Biochemist: The target is a bacterial DNA-directed DNA polymerase, possibly just one domain of it: MIEKLCILDIETTGFEPENSEILELYILKVADNEIIDEFYSLFKPNQKIENSNIHGITDEKVENAPTFQEMDNEITNFVEDTILVGHNINYFDLKFLNYYLQKPLKNKTIDTVQLSRKKLNEKVKNHKLITIAEYFDVSKPTHSAKDDVITTFEIYKKLSSIE

The starting binder is this nanobody: QVQLVETGGGLVQAGGSLRLSCAASGNTRNIVFMGWYRQAPGKQRELVAAILLTGKIDYADSVQGRFTISRDNAKNAVYLQMNSLTPEDTAVYFCNAVSEDPVIVGVFYDYWGQGTQVTVSS

Here is the predicted structure of the unmutated complex.
Amino acid sequence: MIEKLCILDIETTGFEPENSEILELYILKVADNEIIDEFYSLFKPNQKIENSNIHGITDEKVENAPTFQEMDNEITNFVEDTILVGHNINYFDLKFLNYYLQKPLKNKTIDTVQLSRKKLNEKVKNHKLITIAEYFDVSKPTHSAKDDVITTFEIYKKLSSIE
Amino acid sequence: QVQLVETGGGLVQAGGSLRLSCAASGNTRNIVFMGWYRQAPGKQRELVAAILLTGKIDYADSVQGRFTISRDNAKNAVYLQMNSLTPEDTAVYFCNAVSEDPVIVGVFYDYWGQGTQVTVSS
């Protein structure tokens, strides 16, 4: 069977799910290196947004957005039977998603930080998304979930082509 | 799966040294990295050092030249020698092992130890 990937990224109010919430989720679904679907949502948090200078998401922007809980089933169904791909996904994005989803995701993951560490060890100064994007001369991340997913997909393809 | 046991933490004066040890047991066949992360109160868990099965090493900038990671392949163990310690190095240190899926390239699994406290007094 052709394996489907879901490349994803979130924006949040902070770094730890215990005191922070998800504000934005973008997912690009890919089969056989072709984009076949996408998911996008903003989410209304229960806390005031104090880091909008990083990602551009203000309280006004999410005033009428659904809560994360309201989108639980749609998110879970969208990623069903896929491999999740993301930059630092195991330590950040999945940590948040599994904290807030009613049922934790059991999907296999491809963490592009770990893939970069394997493929580009000693060739880059660090394995931040922007550093790898610059190394491959691909689109740079902007702290927009969509832009960062596009960058992640581009670096995933470059990293996967290295022996 | 993989069990990780850390030892060697404790209290030390600024300028001092500590050596952390971590032993891996269980299904260790596909481990591609082992290493150390740390987490200070109110901060994110951050990489300190990782060592690949090939022997290549990745250090965080903040510890380069002061910390040395090494591996004993026969014991499936990694060690972190920490020299010239400062209060900013105070954190819980976690051993990490990363395995690769034997079939799907790029799929990795993380395993974590329970953590060991390192406290550096001024």

Where do they meet?

Structural biologist: All structures and binding effects here are computed predictions, not laboratory measurements. Numbering is sequential along each chain, rather than by antibody convention.

The site combines helices, strands and loops. The binder's CDR3 lays hydrophobic side chains against target I83, K108, I110, Q114 and L115, while its framework touches target Y91 and F15. Binder D58, E100 and D101 form salt bridges with target R117, K118 and K108, respectively.

Biochemist: Each round modifies the best design so far. What does F33W+Y109E do to the starting binder?

Structural biologist: The modelled interface deteriorates. Binder F33, in CDR1, originally rests against target R117 and K118, while binder Y109 grazes target K108. The variant cannot be placed reliably, so neither replacement can be singled out.

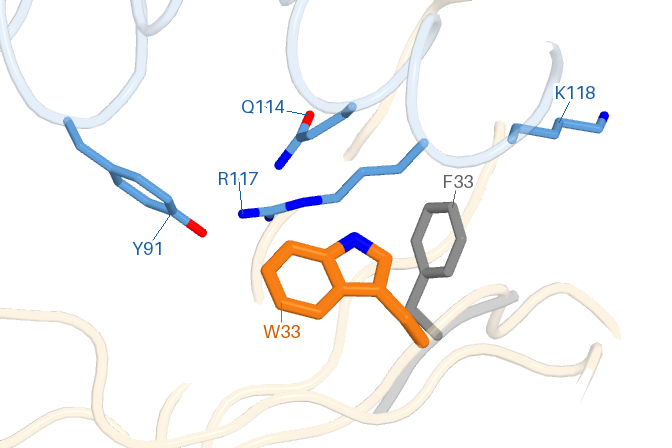
F33W beside target Q114, R117 and K118, with the old side chain gray, the new one orange and target residues blue. Each close-up shows one of several predicted models, with close polar atoms joined by dashes; the text goes by what most predictions agree on, which may be fewer bonds.

Biochemist: What about I104P in CDR3?

Structural biologist: It is predicted to destabilize the complex. Isoleucine lies against target I83 and K108. Proline may sacrifice that packing or constrain the loop, but there is no dependable pose to check.

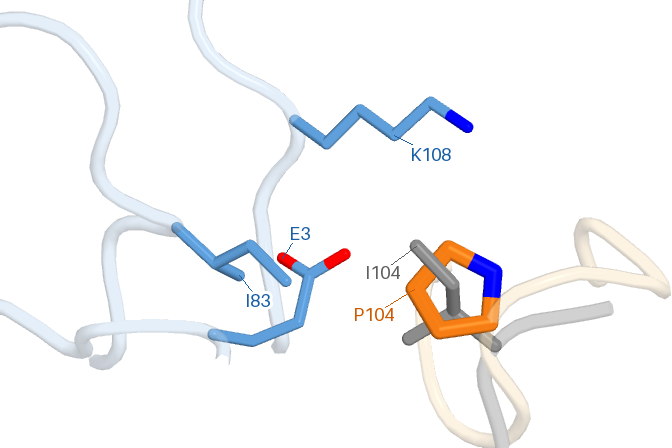
I104P with target E3, I83 and K108.

Biochemist: And G106S, in the same loop?

Structural biologist: The modelled interface improves, and G106S is kept. Glycine only skims target T109, I110, D111 and L115, whereas serine settles against I110, perhaps filling spare room. Elsewhere, the backbone of binder F108 gains a hydrogen bond to target N90, and target Y91 trades contact with binder Y37 and D110 for binder R45.

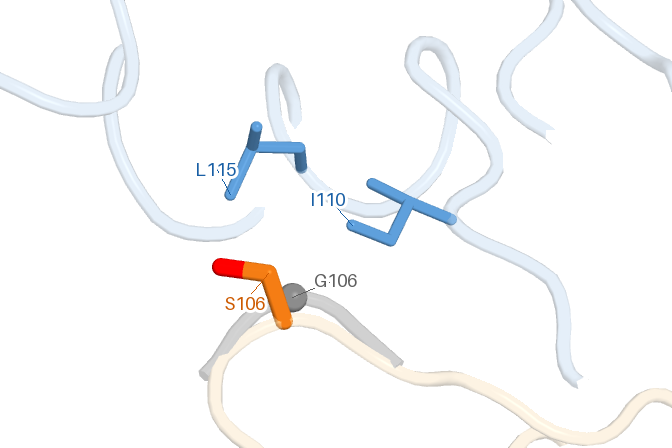
G106S with target I110 and L115.

Biochemist: How does V105S+D110N fare?

Structural biologist: It is predicted to destabilize the complex greatly. Beforehand, binder V105 brushes target I110, and binder D110 hydrogen-bonds to target N90 and Q114. Asparagine might be expected to ease repulsion from nearby target D111, but the pair yields no trustworthy pose, leaving the cause open.

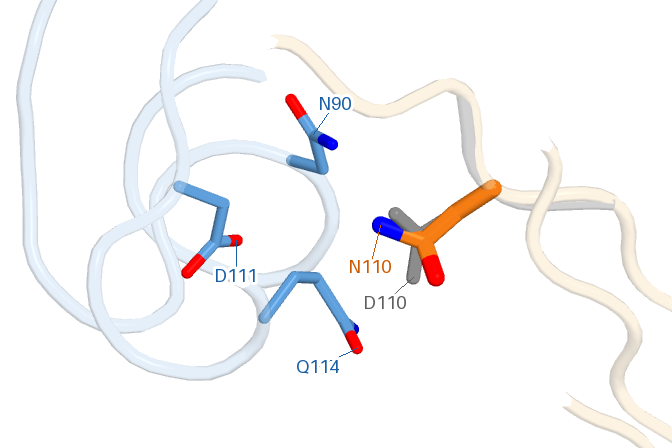
D110N overlaid on the earlier design's pose, with target N90, D111 and Q114.

Biochemist: What happens with K56Y in CDR2?

Structural biologist: This replacement is predicted to stabilize the complex and joins G106S. Lysine touches target N121 and E122 and hydrogen-bonds to the N121 backbone. Tyrosine lies against the same residues, possibly offering a broader packing surface, though the local contacts do not clearly explain the gain. Binder S106 also reaches target L115.

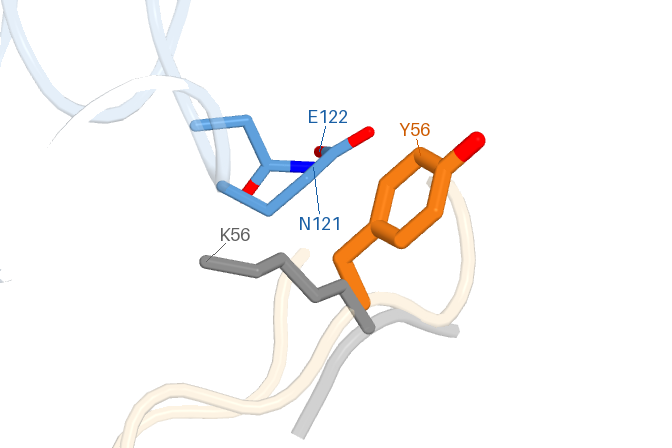
K56Y beside target N121 and E122.

Biochemist: And V107A, back in CDR3?

Structural biologist: Here the modelled interface deteriorates. Valine sits against target I83 and K108, while alanine merely grazes target T109 and I110, suggesting it is too short to maintain the packing. Binder Y109 also loses a hydrogen bond to target K108.

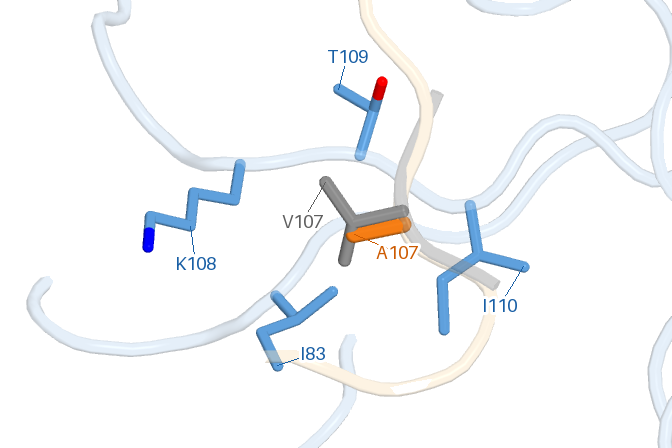
V107A among target I83, K108, T109 and I110.

Biochemist: What does L52Y do in CDR2?

Structural biologist: The modelled interface deteriorates sharply. Leucine makes only glancing contact with target R117 and N121. The larger, stiffer tyrosine may not fit there, although no reliable pose supports that inference.

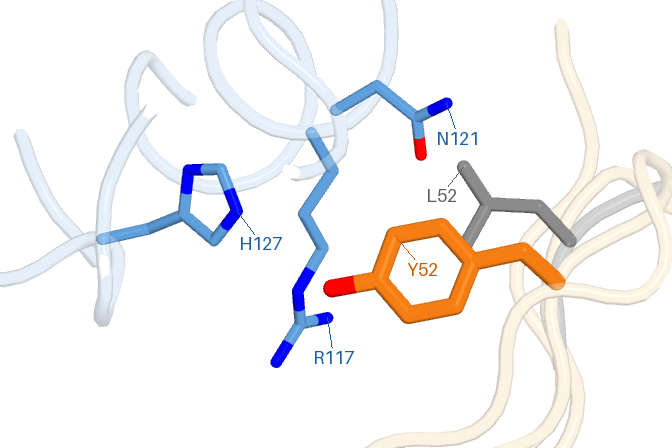
L52Y near target R117, N121 and H127.

Biochemist: How about F33L+D101F?

Structural biologist: Together they are predicted to destabilize the complex severely. Binder F33 covers target Q114, R117 and K118, and binder D101 pairs with target K108. Phenylalanine cannot form that salt bridge, a plausible cost, but the variant's placement is uncertain and the replacements are not tested separately.

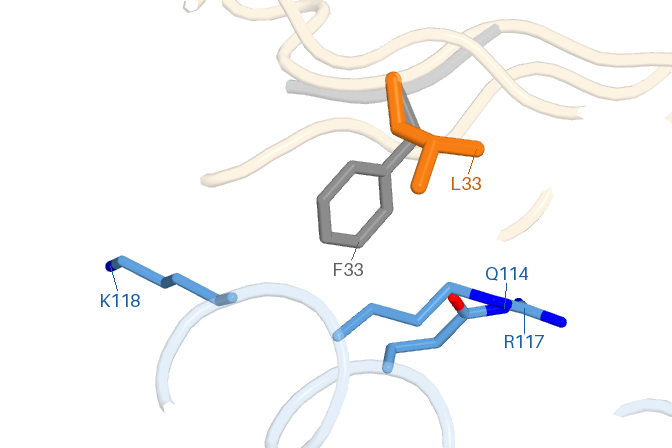
F33L overlaid on the earlier design's pose, with target Q114, R117 and K118.

Biochemist: What comes of Y56V?

Structural biologist: The modelled interface deteriorates markedly. Tyrosine spans target N121 and E122, whereas valine retains only N121. A short, branched side chain probably cannot cover enough of this target loop.

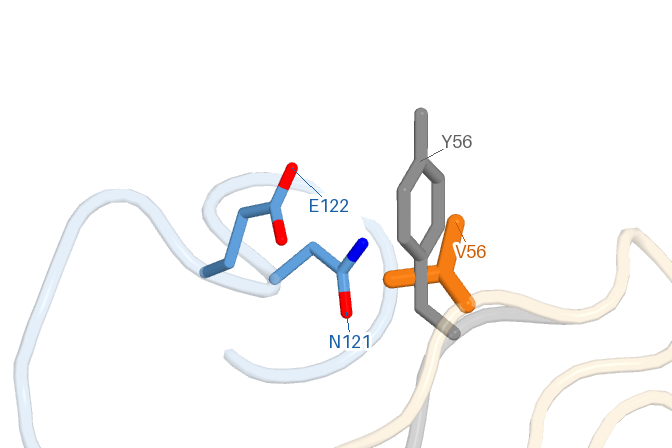
Y56V beside target N121 and E122.

Biochemist: And I104N+S106M?

Structural biologist: The modelled interface improves, so both are carried forward. Binder M106 keeps serine's contacts with target I110 and L115 and extends to target Y156 and S160. Binder N104 gives up isoleucine's packing on target K108 and just brushes target E3 and I83. Flexible methionine plausibly suits its largely hydrophobic surroundings, but this round does not isolate its contribution.

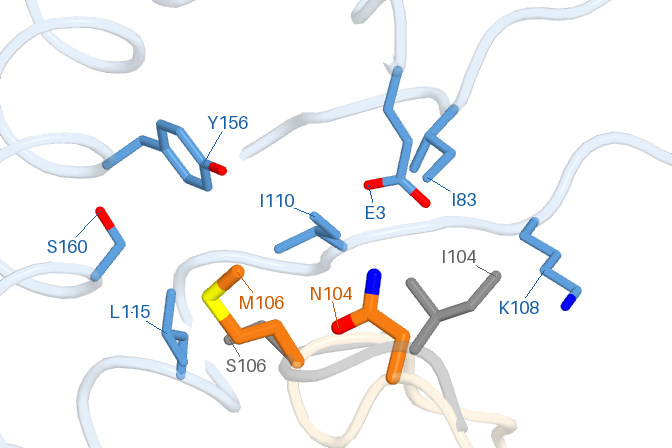
I104N+S106M with target I83, K108, I110, L115, Y156 and S160.

Biochemist: Where does D58L+Y109D lead?

Structural biologist: It is predicted to destabilize the complex substantially. Binder position 58, in CDR2, exchanges its salt bridge with target R117 for packing against target H127. Binder position 109 shifts from grazing target K108 to grazing target N90. Binder Y56 also loses hydrogen bonds to target H127 and the target N121 backbone. These polar losses may explain the result, though either replacement could contribute.

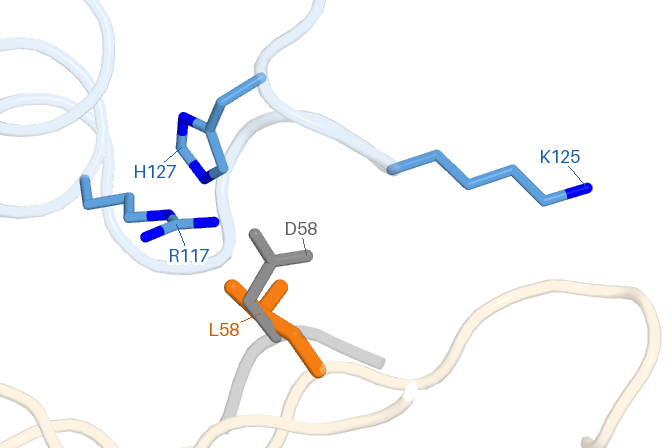
D58L with target R117, K125 and H127.

Biochemist: What about M106W?

Structural biologist: The modelled interface deteriorates greatly. Of methionine's target partners, I110, L115, Y156 and S160, tryptophan keeps only L115. Its rigid ring presumably cannot follow a surface that accommodates small serine and flexible methionine.

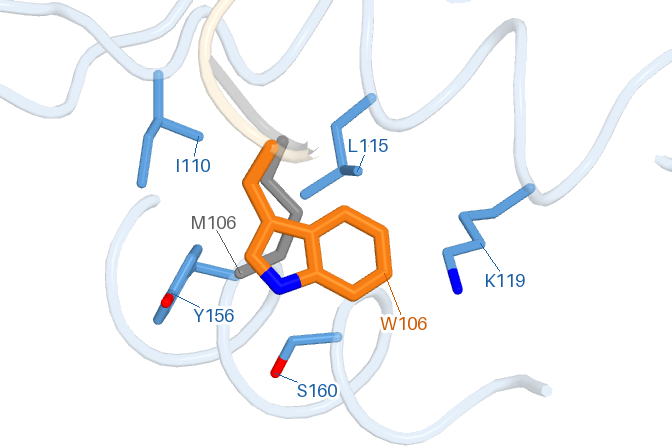
M106W among target I110, L115, Y156 and S160.

Biochemist: How does F33M+L53S turn out?

Structural biologist: The pair is predicted to stabilize the complex, and both enter the best design so far. Methionine retains phenylalanine's contacts with target Q114 and R117 but not K118. Neither leucine nor serine at binder position 53, in CDR2, touches the target consistently. Binder Y37 regains target Y91, while other contacts disappear, including binder M106 with target Y156. The contacts offer no clear explanation.

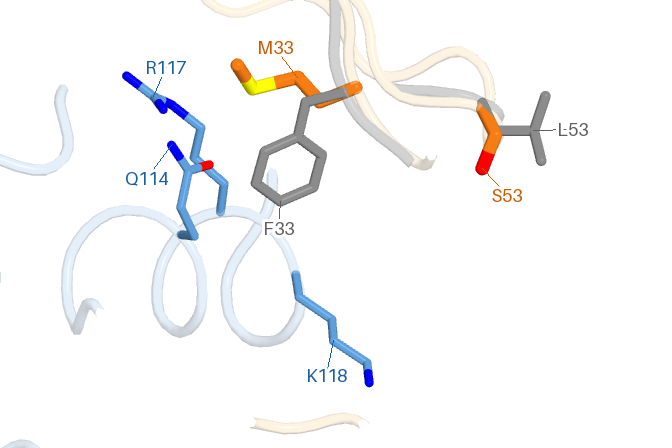
F33M+L53S with target Q114, R117 and K118.

Biochemist: And L52R+N104L?

Structural biologist: The modelled interface deteriorates steeply. Binder L52 now leans on target R117, and binder N104 skims target I83. Arginine beside that target arginine could be repelled, but without a credible pose or separate tests, this is conjecture.

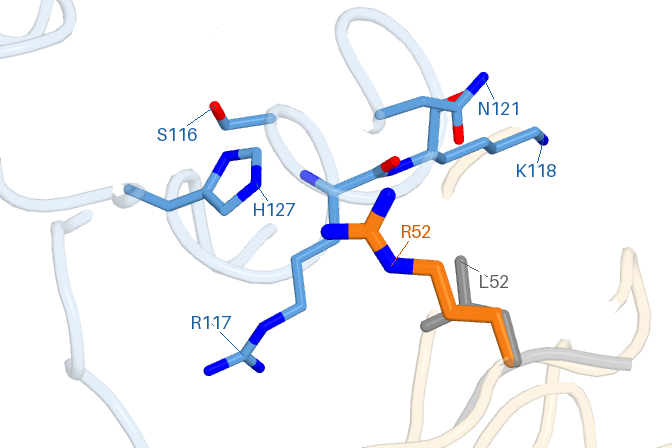
L52R overlaid on the earlier design's pose, with target R117, K118, N121 and H127.

Biochemist: What is the effect of V107M+F108W?

Structural biologist: It is predicted to destabilize the complex heavily. Binder V107 rests on target K108. Binder F108 lies against target Q114 and L115 and forms a backbone-to-backbone hydrogen bond with target T109. Enlarging both side chains might disrupt this close fit, but the variant has no dependable placement.

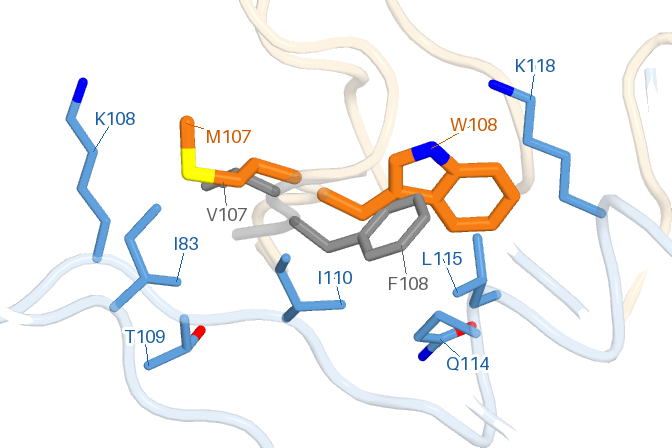
V107M+F108W with target K108, T109, Q114 and L115.

Biochemist: How about M33R+Y56W?

Structural biologist: With these, the modelled interface deteriorates sharply. Binder R33 loses methionine's contact with target Q114 and puts positive charge against target R117. Binder W56 touches target E122 but lacks tyrosine's hydrogen bonds to target N121 and H127. The salt bridge between binder D58 and target R117 also disappears. Repulsion and lost hydrogen bonds may both matter.

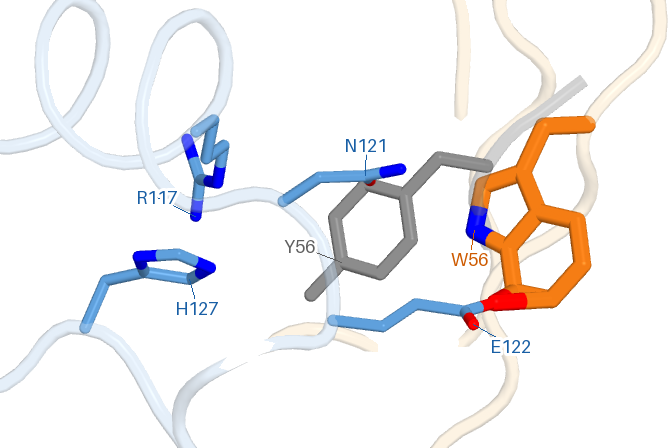
Y56W with target R117, N121, E122 and H127.

Biochemist: Which design is best overall?

Structural biologist: The one carrying F33M+L53S+K56Y+I104N+G106M relative to the start. Its modelled interface is greatly improved and confidently predicted. Its sequence is: QVQLVETGGGLVQAGGSLRLSCAASGNTRNIVMMGWYRQAPGKQRELVAAILSTGYIDYADSVQGRFTISRDNAKNAVYLQMNSLTPEDTAVYFCNAVSEDPVNVMVFYDYWGQGTQVTVSS

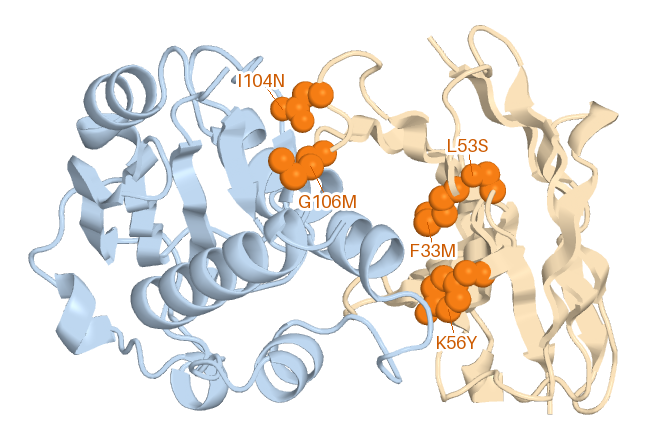
The whole final complex, with the target pale blue, the binder pale orange and side chains that differ from the start as orange spheres.

Biochemist: So what does this target want from a binder?

Structural biologist: The predictions favor well-fitted hydrophobic side chains in CDR3: M106 against target I110, L115 and S160, V107 against target K108, and F108 against target Q114 and L115, with its backbone bonded to target T109. In CDR2 they favor Y56, which combines aromatic packing on target N121 and E122 with hydrogen bonding.

The favored design also keeps acidic D58, E100 and D101 opposite target R117, K118 and K108, with uncharged binder M33 and L52 beside that arginine. Framework Y37, R45 and W112 gather around target Y91.

Single replacements argue against tyrosine at binder position 52, valine at 56, proline at 104, tryptophan at 106 and alanine at 107. Paired replacements suggest, less firmly, avoiding positive charge near target R117 and any loss of the acidic side chains that form the salt bridges.